Biochemist: The target is a DUF721 domain-containing protein from Actinomycetota, possibly just one domain of it: MNREPEKINPNNNSLGINFKNSKKIENYITNSHYKWAEDVVAGPVLGDTLVVYVDNSRVKKIVQLDEQNLLINIEKNTKISLKNIDIQISNLKQ

The starting nanobody, numbered sequentially rather than by an antibody scheme, is: QVQLQESGGGLVQAGGSLRLSCAASGSRLSFYLKGWYRQAPGKQREFVAISFMEYAEYAGSVKGRFTISRDNAKNTVYLQMNSLEPEDTAVYYCNVGRKAREYWGQGTQVTVSA

The predicted pose of the binder on its target:
């Protein structure tokens, strides 16, 4: 469960990163049946876009093939409507 | 098994500055959601700042005065606190999380005198 700050009502979540929605989607992906789920970092939601970090172009391609299915399943399971996924390659082994 | 150690707290006059540090061991924090929270005596713990990669968000009461940052080489998260006010007095906690894993430091006391 995302630990949203409890005492701060006006913040600028709606203008940039939506950390609450980002955590919900990360939890969904982590518990999903997608075989690549363990190989990515589901990053922040920026407006209508989910950022996903992957290790290499092979994983990027696999996630791209599932993009439309993933967007549908995210909305179905979290009620968060997204338009696309921005897949960024980054070194996840640290 | 991430361990967090906060430092940098202390006593400061109103208008002053402090930098808090949160050094991590046991895992690299690059893809952790990183945050600072605080708790004054008799009050509930409240959000101060949170960061992921290049993105950050602040409580309204500290925005413009506080800055969260990181040094990946030192595996350390910072909170720069400027223009401190007596209501900033609290124990400040570092918090990091990834997926279902969440870790807290033991806290560092910040006391701002009028």
């Amino acid at each position: 469960m995302n630990r949203e700050p409890e005492k701060i009502n006006p913040n600028n979540n709606s203008l940039g990163i939506n950390f609450k929605n980002s955590k919900k989607i990360e939890n969904y992906i982590t518990n999903s049946h997608y075989k690549w789920a363990e190989d990515v970092v589901a990053g922040p939601v920026l407006g209508d876009t989910l950022v996903v970090y992957v290790d290499n172009s092979r994983v990027k391609k696999i996630v791209q093939l599932d993009e439309q299915n993933l967007l549908i399943n995210i909305e179905k399971n979290t009620k968060i409507s997204l338009k696309n996924i921005d897949i960024q390659i980054s070194n996840l082994k640290q | 098994q991430v361990q967090l150690q906060e430092s940098g707290g202390g006593l400061v006059q109103a208008g002053g500055s402090l930098r808090l540090s949160c050094a991590a061991s046991g895992s690299r924090l690059s893809f952790y959601l990183k945050g600072w929270y605080r708790q004054a005596p008799g009050k509930q713990r409240e959000f101060v700042a949170i960061s992921f990669m290049e993105y950050a968000e602040y409580a309204g009461s500290v925005k413009g005065r506080f800055t969260i940052s990181r040094d990946n080489a030192k595996n350390t998260v910072y909170l720069q606190m400027n223009s401190l006010e007596p209501e900033d007095t609290a124990v400040y906690y570092c918090n990091v999380g990834r997926k279902a894993r969440e870790y807290w430091g033991q806290g560092t006391q910040v006391t701002v005198s009028a």

Structural biologist: All structures and outcomes here are computational predictions, and none has been confirmed by experiment.

Biochemist: The first trial combines I50F, Y55D and A56Q in CDR2. What do those residues touch?

Structural biologist: I50 rests on target F19, Y55 lies against target I17, P44 and L46, and A56 grazes I17. The variant ranks worse, with no reliable placement on the target. Aspartate probably suits that hydrophobic patch poorly, but any of the three could be responsible.

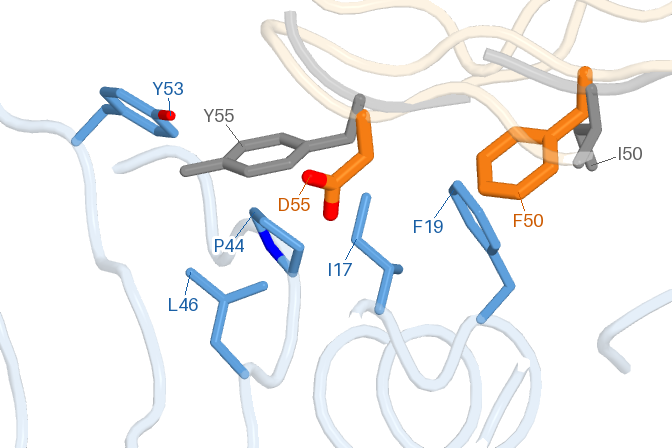
Y55D and I50F overlaid on the earlier pose near target I17, F19, P44 and L46, with old side chains gray, new ones orange and target residues blue. Dashes in these pictures mark polar contacts in a single prediction; the text follows the consensus of the predictions, so the two can differ.

Biochemist: What about E57P, also in CDR2?

Structural biologist: E57 leans against target F19. Proline ranks worse, and the pose becomes uncertain. It removes a backbone NH and restricts the chain, which may distort this stretch.

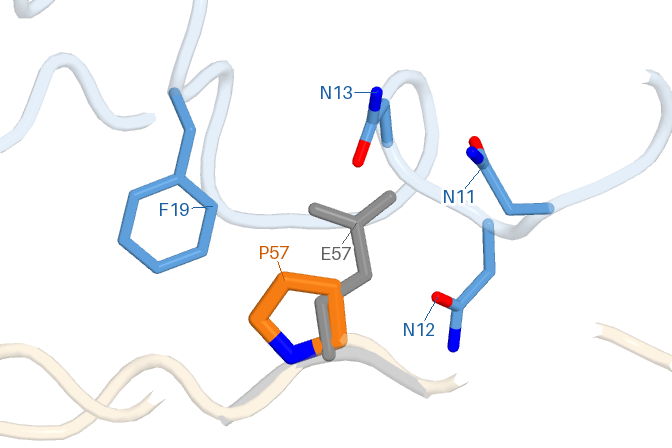
E57P overlaid on the earlier pose, near target N11, N12, N13 and F19.

Biochemist: And F31N, I50Y and F52Y together?

Structural biologist: F31, in CDR1, contacts target V41, Y53 and L92. I50 and F52 share target F19, with F52 also covering G43, P44 and Y53. This ranks worse and yields no trustworthy complex. Each substitution brings a polar group to a largely nonpolar surface, a plausible collective cost.

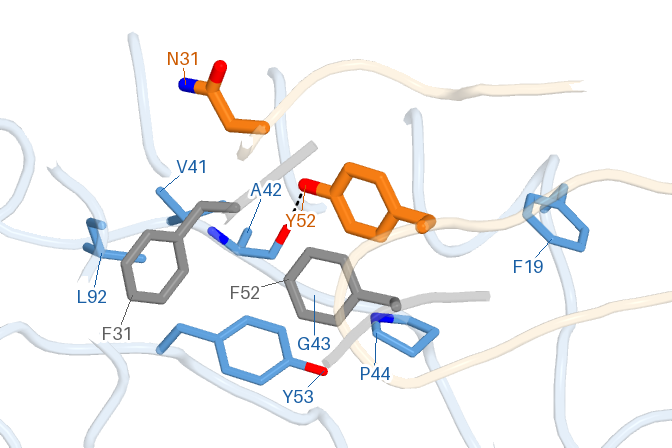
F52Y and F31N beside target F19, V41, P44, Y53 and L92.

Biochemist: How does L33A in CDR1 fare?

Structural biologist: L33 also touches target F19. Alanine ranks worse, leaving the docking unresolved. A methyl group is probably too short to reach the ring.

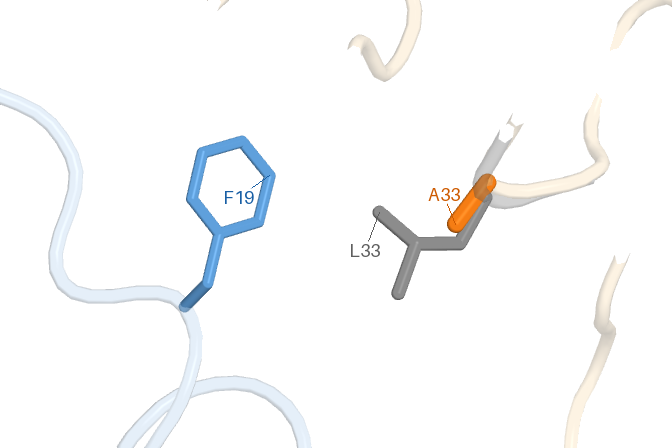
L33A overlaid on the earlier pose, beside target F19.

Biochemist: What does E102D do in CDR3?

Structural biologist: E102 makes no consistent contact with the target. The ranking is essentially unchanged, so the parent sequence stays. Although the pose moves, aspartate finds no steady partner either.

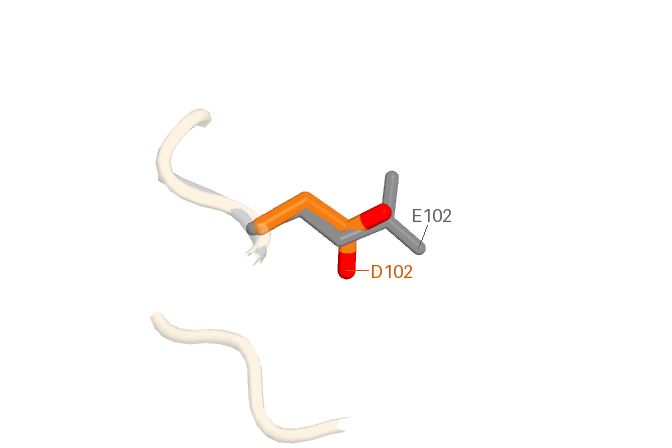
E102D with the old binder overlaid on the new pose, and no target residue close enough to draw.

Biochemist: And S30M in CDR1?

Structural biologist: S30 only brushes target Q94. Methionine ranks about the same and is not kept. It lies more fully against Q94 in a shifted pose, but nonpolar contact with that polar terminal residue seems to be worth little.

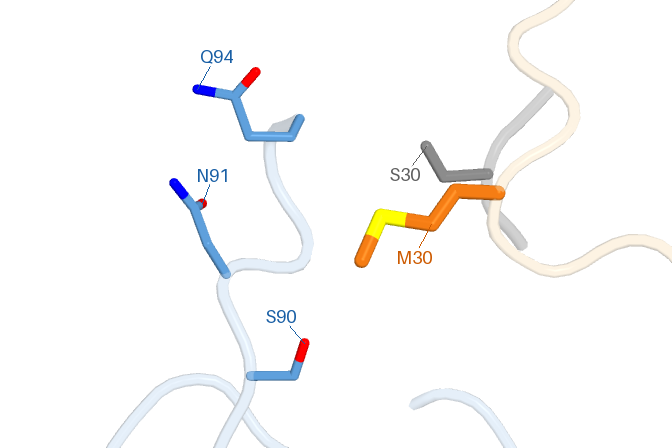
S30M near target S90, N91 and Q94.

Biochemist: What happens with A100G in CDR3?

Structural biologist: A100 has no lasting hold on the target. This variant ranks better and becomes the parent sequence. Glycine has no steady contact either, but the pose adjusts: binder F52 reaches target V41 and binder K99 hydrogen-bonds to the target V40 backbone, while binder R28 leaves target Q94. Added flexibility may let the loop settle more favorably.

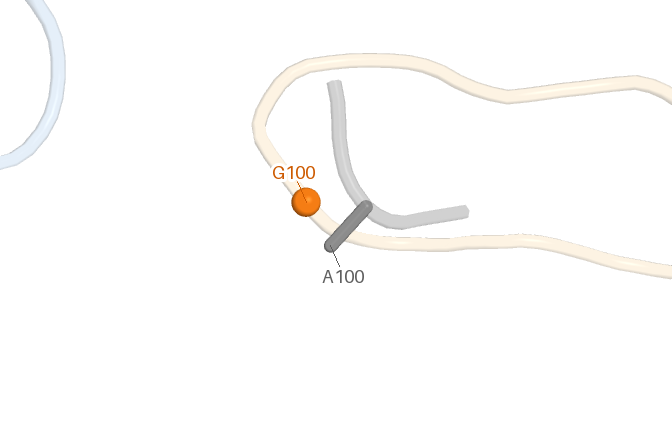
A100G, with no target residue close enough to draw.

Biochemist: How about F31L, F52W and Y55R?

Structural biologist: F31 meets target V41, Y53 and L92; F52 spans target F19, V41, G43, P44 and Y53; Y55 now touches target I8, P44 and L46. The combination ranks far worse, and no convincing pose emerges. Shrinking one hydrophobic side chain, enlarging another and charging a third may spoil the fit, though their effects cannot be separated.

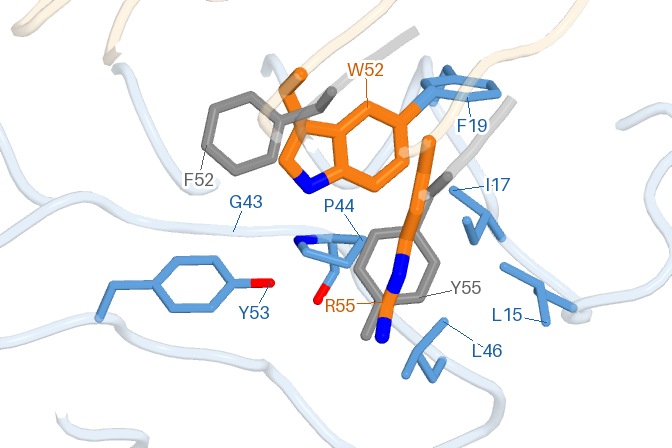
F52W and Y55R among target I17, F19, P44, L46 and Y53.

Biochemist: And F52L alone?

Structural biologist: F52 has that same spread of contacts around target F19 and P44. Leucine ranks level with the parent sequence and is not adopted. It keeps F19, G43 and P44 but gives up V41 and Y53. As the pose shifts, binder F31 loses target Y53 and binder K99 loses its bond to target V40. Covering F19, G43 and P44 apparently suffices, even without a ring.

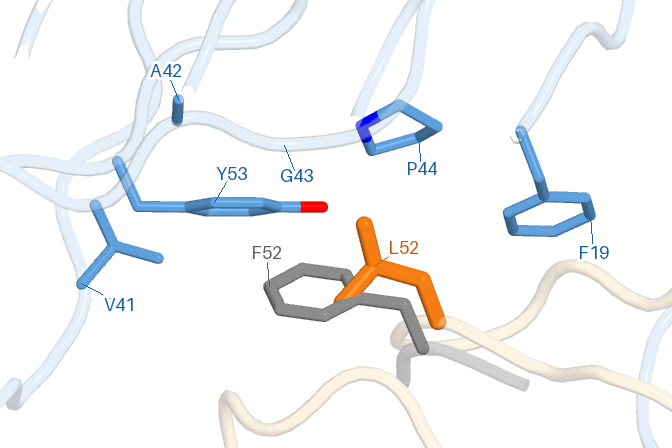
F52L near target F19, V41, G43, P44 and Y53.

Biochemist: F31Y adds just a hydroxyl. What comes of it?

Structural biologist: F31 nestles among target V41, Y53 and L92. Tyrosine ranks worse, and the complex can no longer be modelled with confidence. The site may lack room or a hydrogen-bond partner for the hydroxyl.

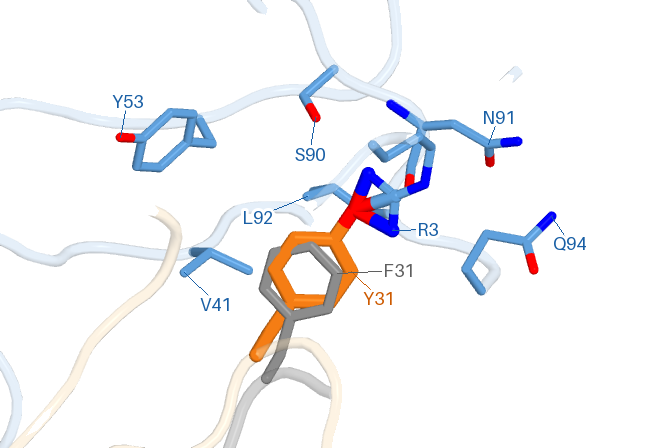
F31Y beside target V41, Y53 and L92.

Biochemist: What about L33Y?

Structural biologist: L33 touches only target F19. Tyrosine ranks better and is carried forward. It keeps F19 and extends along the target helix to S22 and K23. In the shifted pose, binder R28 regains target Q94, binder Y58 meets target P10, and binder R70 forms a backbone-to-backbone hydrogen bond with target E6, while binder F52 loses target V41 and Y53. Given the alanine result, reach probably matters here.

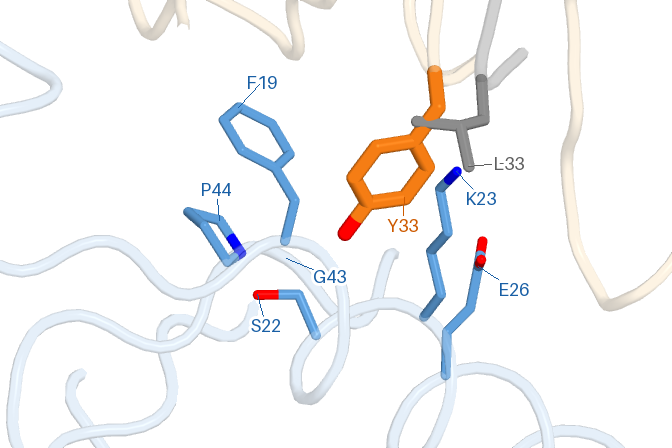
L33Y near target F19, S22, K23 and E26.

Biochemist: Y33F, Y55F and Y58F each remove a hydroxyl. What follows?

Structural biologist: Y33 contacts target F19, S22 and K23; Y55 contacts target N12, I17, P44 and L46; Y58 contacts target P10. The ranking hardly moves, and the tyrosines stay. The phenylalanines keep most of those partners, with F33 adding E26 and F55 dropping N12. Binder I68 and R70 pick up target I8, and binder F52 recovers target Y53, while R28 loses target Q94. The rings seem to matter more than their hydroxyls.

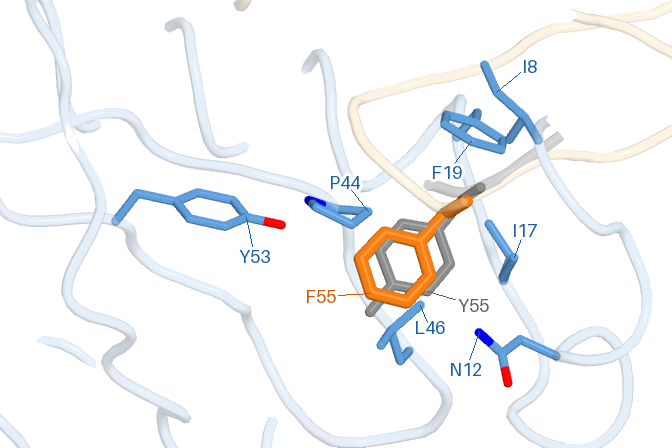
Y55F among target I17, F19, P44 and L46.

Biochemist: And K99G in CDR3?

Structural biologist: K99 lies against target E26 and T30, and its backbone hydrogen-bonds to E26. Glycine ranks better, giving a new parent sequence. Its backbone bonds to target E26 and N31, binder G100 bonds through its backbone to target N27, and binder Y33 bonds to the target S22 backbone. The pose shifts, costing binder R28, A56 and Y58 their respective contacts with target Q94, I8 and P10. Removing the side chain probably lets the main chain approach the helix's polar groups.

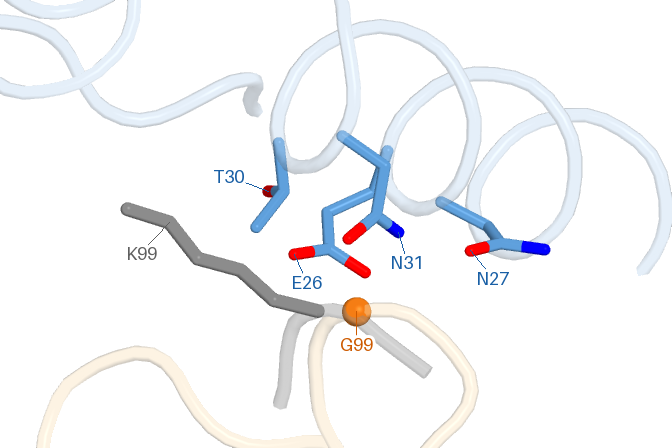
K99G beside target E26, N27, T30 and N31.

Biochemist: What does A56G do in CDR2?

Structural biologist: A56 just skims target F19. There is no appreciable change in rank, so alanine remains. Glycine lightly touches target I8 and F19. The pose moves, bringing binder Y58 to target P10 and into a hydrogen bond with the I8 backbone, and binder T67 to target K7, while binder F52 loses target P44. These gains and losses may cancel.

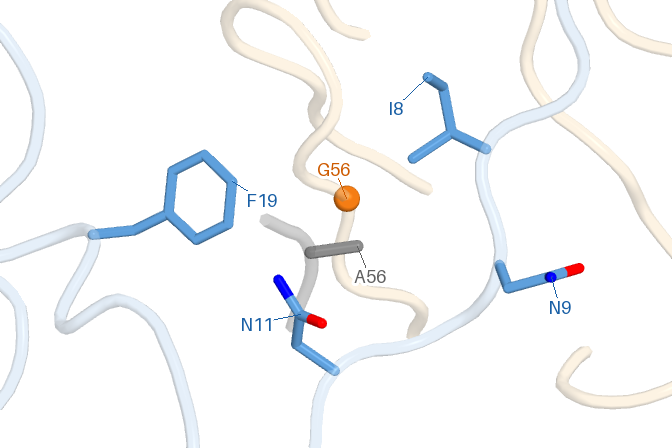
A56G near target I8, N9, N11 and F19.

Biochemist: How does Y55R fare by itself?

Structural biologist: Y55 now covers target I17, F19, P44 and L46. Arginine ranks far worse. In an altered pose it retains I17 and L46 but loses F19 and P44. A flexible, charged side chain is probably a poor replacement for a flat ring on this hydrophobic patch, which fits phenylalanine being tolerated earlier.

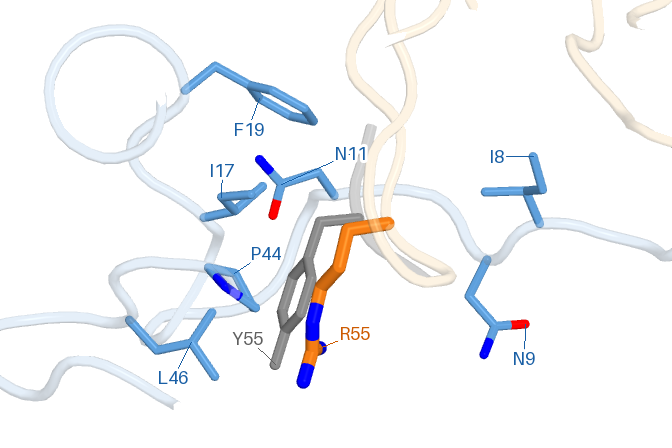
Y55R near target I17, F19, P44 and L46.

Biochemist: And R98N in CDR3?

Structural biologist: R98 forms a salt bridge with target E26. With asparagine, the design ranks far worse. The pose shifts and N98 still hydrogen-bonds to E26, but a short, neutral amide apparently cannot replace arginine's charge and reach.

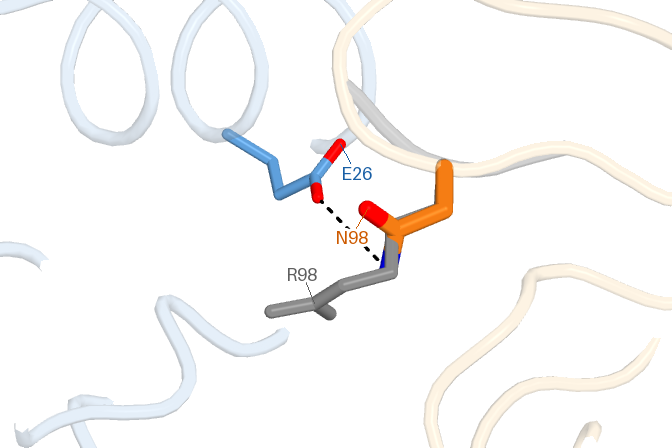
R98N beside target E26, with the old binder overlaid on the new pose.

Biochemist: What about S30R in CDR1 with S51T and M53L in CDR2?

Structural biologist: By now S30 hydrogen-bonds to the target Q94 backbone, S51 grazes target F19, and M53 rests on target Y53. The variant ranks better, and all three substitutions are kept. In a shifted pose, R30 hydrogen-bonds to target S90, Q94 and the N91 backbone. T51 brushes target I8 and F19, and L53 stays on target Y53. Arginine offers hydrogen bonds that methionine could not, which may help, but this trial isolates none of the three.

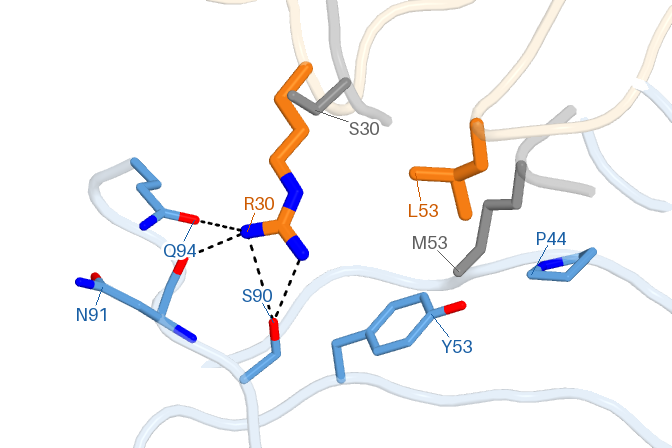
S30R and M53L near target Y53, S90, N91 and Q94.

Biochemist: Which design is best overall?

Structural biologist: That one, carrying S30R, L33Y, S51T, M53L, K99G and A100G. It ranks far better than the start, and its predicted interface is confident. Its sequence is: QVQLQESGGGLVQAGGSLRLSCAASGSRLRFYYKGWYRQAPGKQREFVAITFLEYAEYAGSVKGRFTISRDNAKNTVYLQMNSLEPEDTAVYYCNVGRGGREYWGQGTQVTVSA

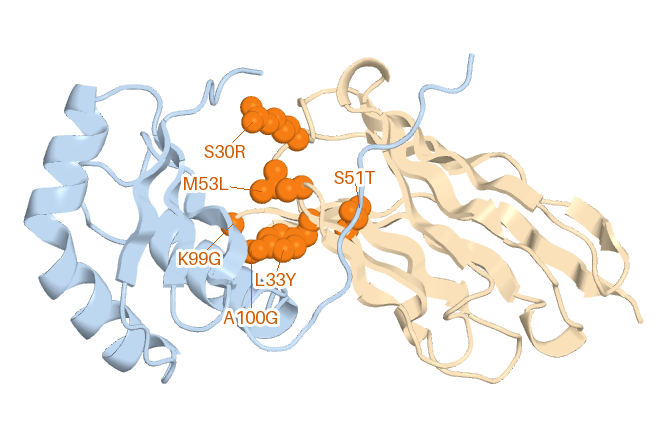
The final complex, with the target pale blue, the binder pale orange and side chains that differ from the start as orange spheres.

Biochemist: So what does this target want from a binder?

Structural biologist: The predictions favor hydrophobic cover around target F19, with polar contacts on either side. Binder Y33, I50, F52, Y55 and E57 all converge on F19. Position 33 does best with an aromatic ring that reaches along the helix. Position 55 favors a ring across target I17, P44 and L46, while position 52 accepts phenylalanine or leucine. Phenylalanine is the favored residue at 31, against target V41, Y53 and L92.

At the helix, the predictions favor arginine at binder 98 to pair with target E26, followed by glycines at 99 and 100, which appear to free the backbone for hydrogen bonding. At the target's C-terminal tail, the best design makes hydrogen bonds through binder R28 and R30, though their individual worth is untested.

The predictions argue against arginine at 55, alanine at 33, tyrosine at 31, proline at 57 and asparagine at 98. They also warn against judging by new contacts alone, since several variants gain some without ranking any better.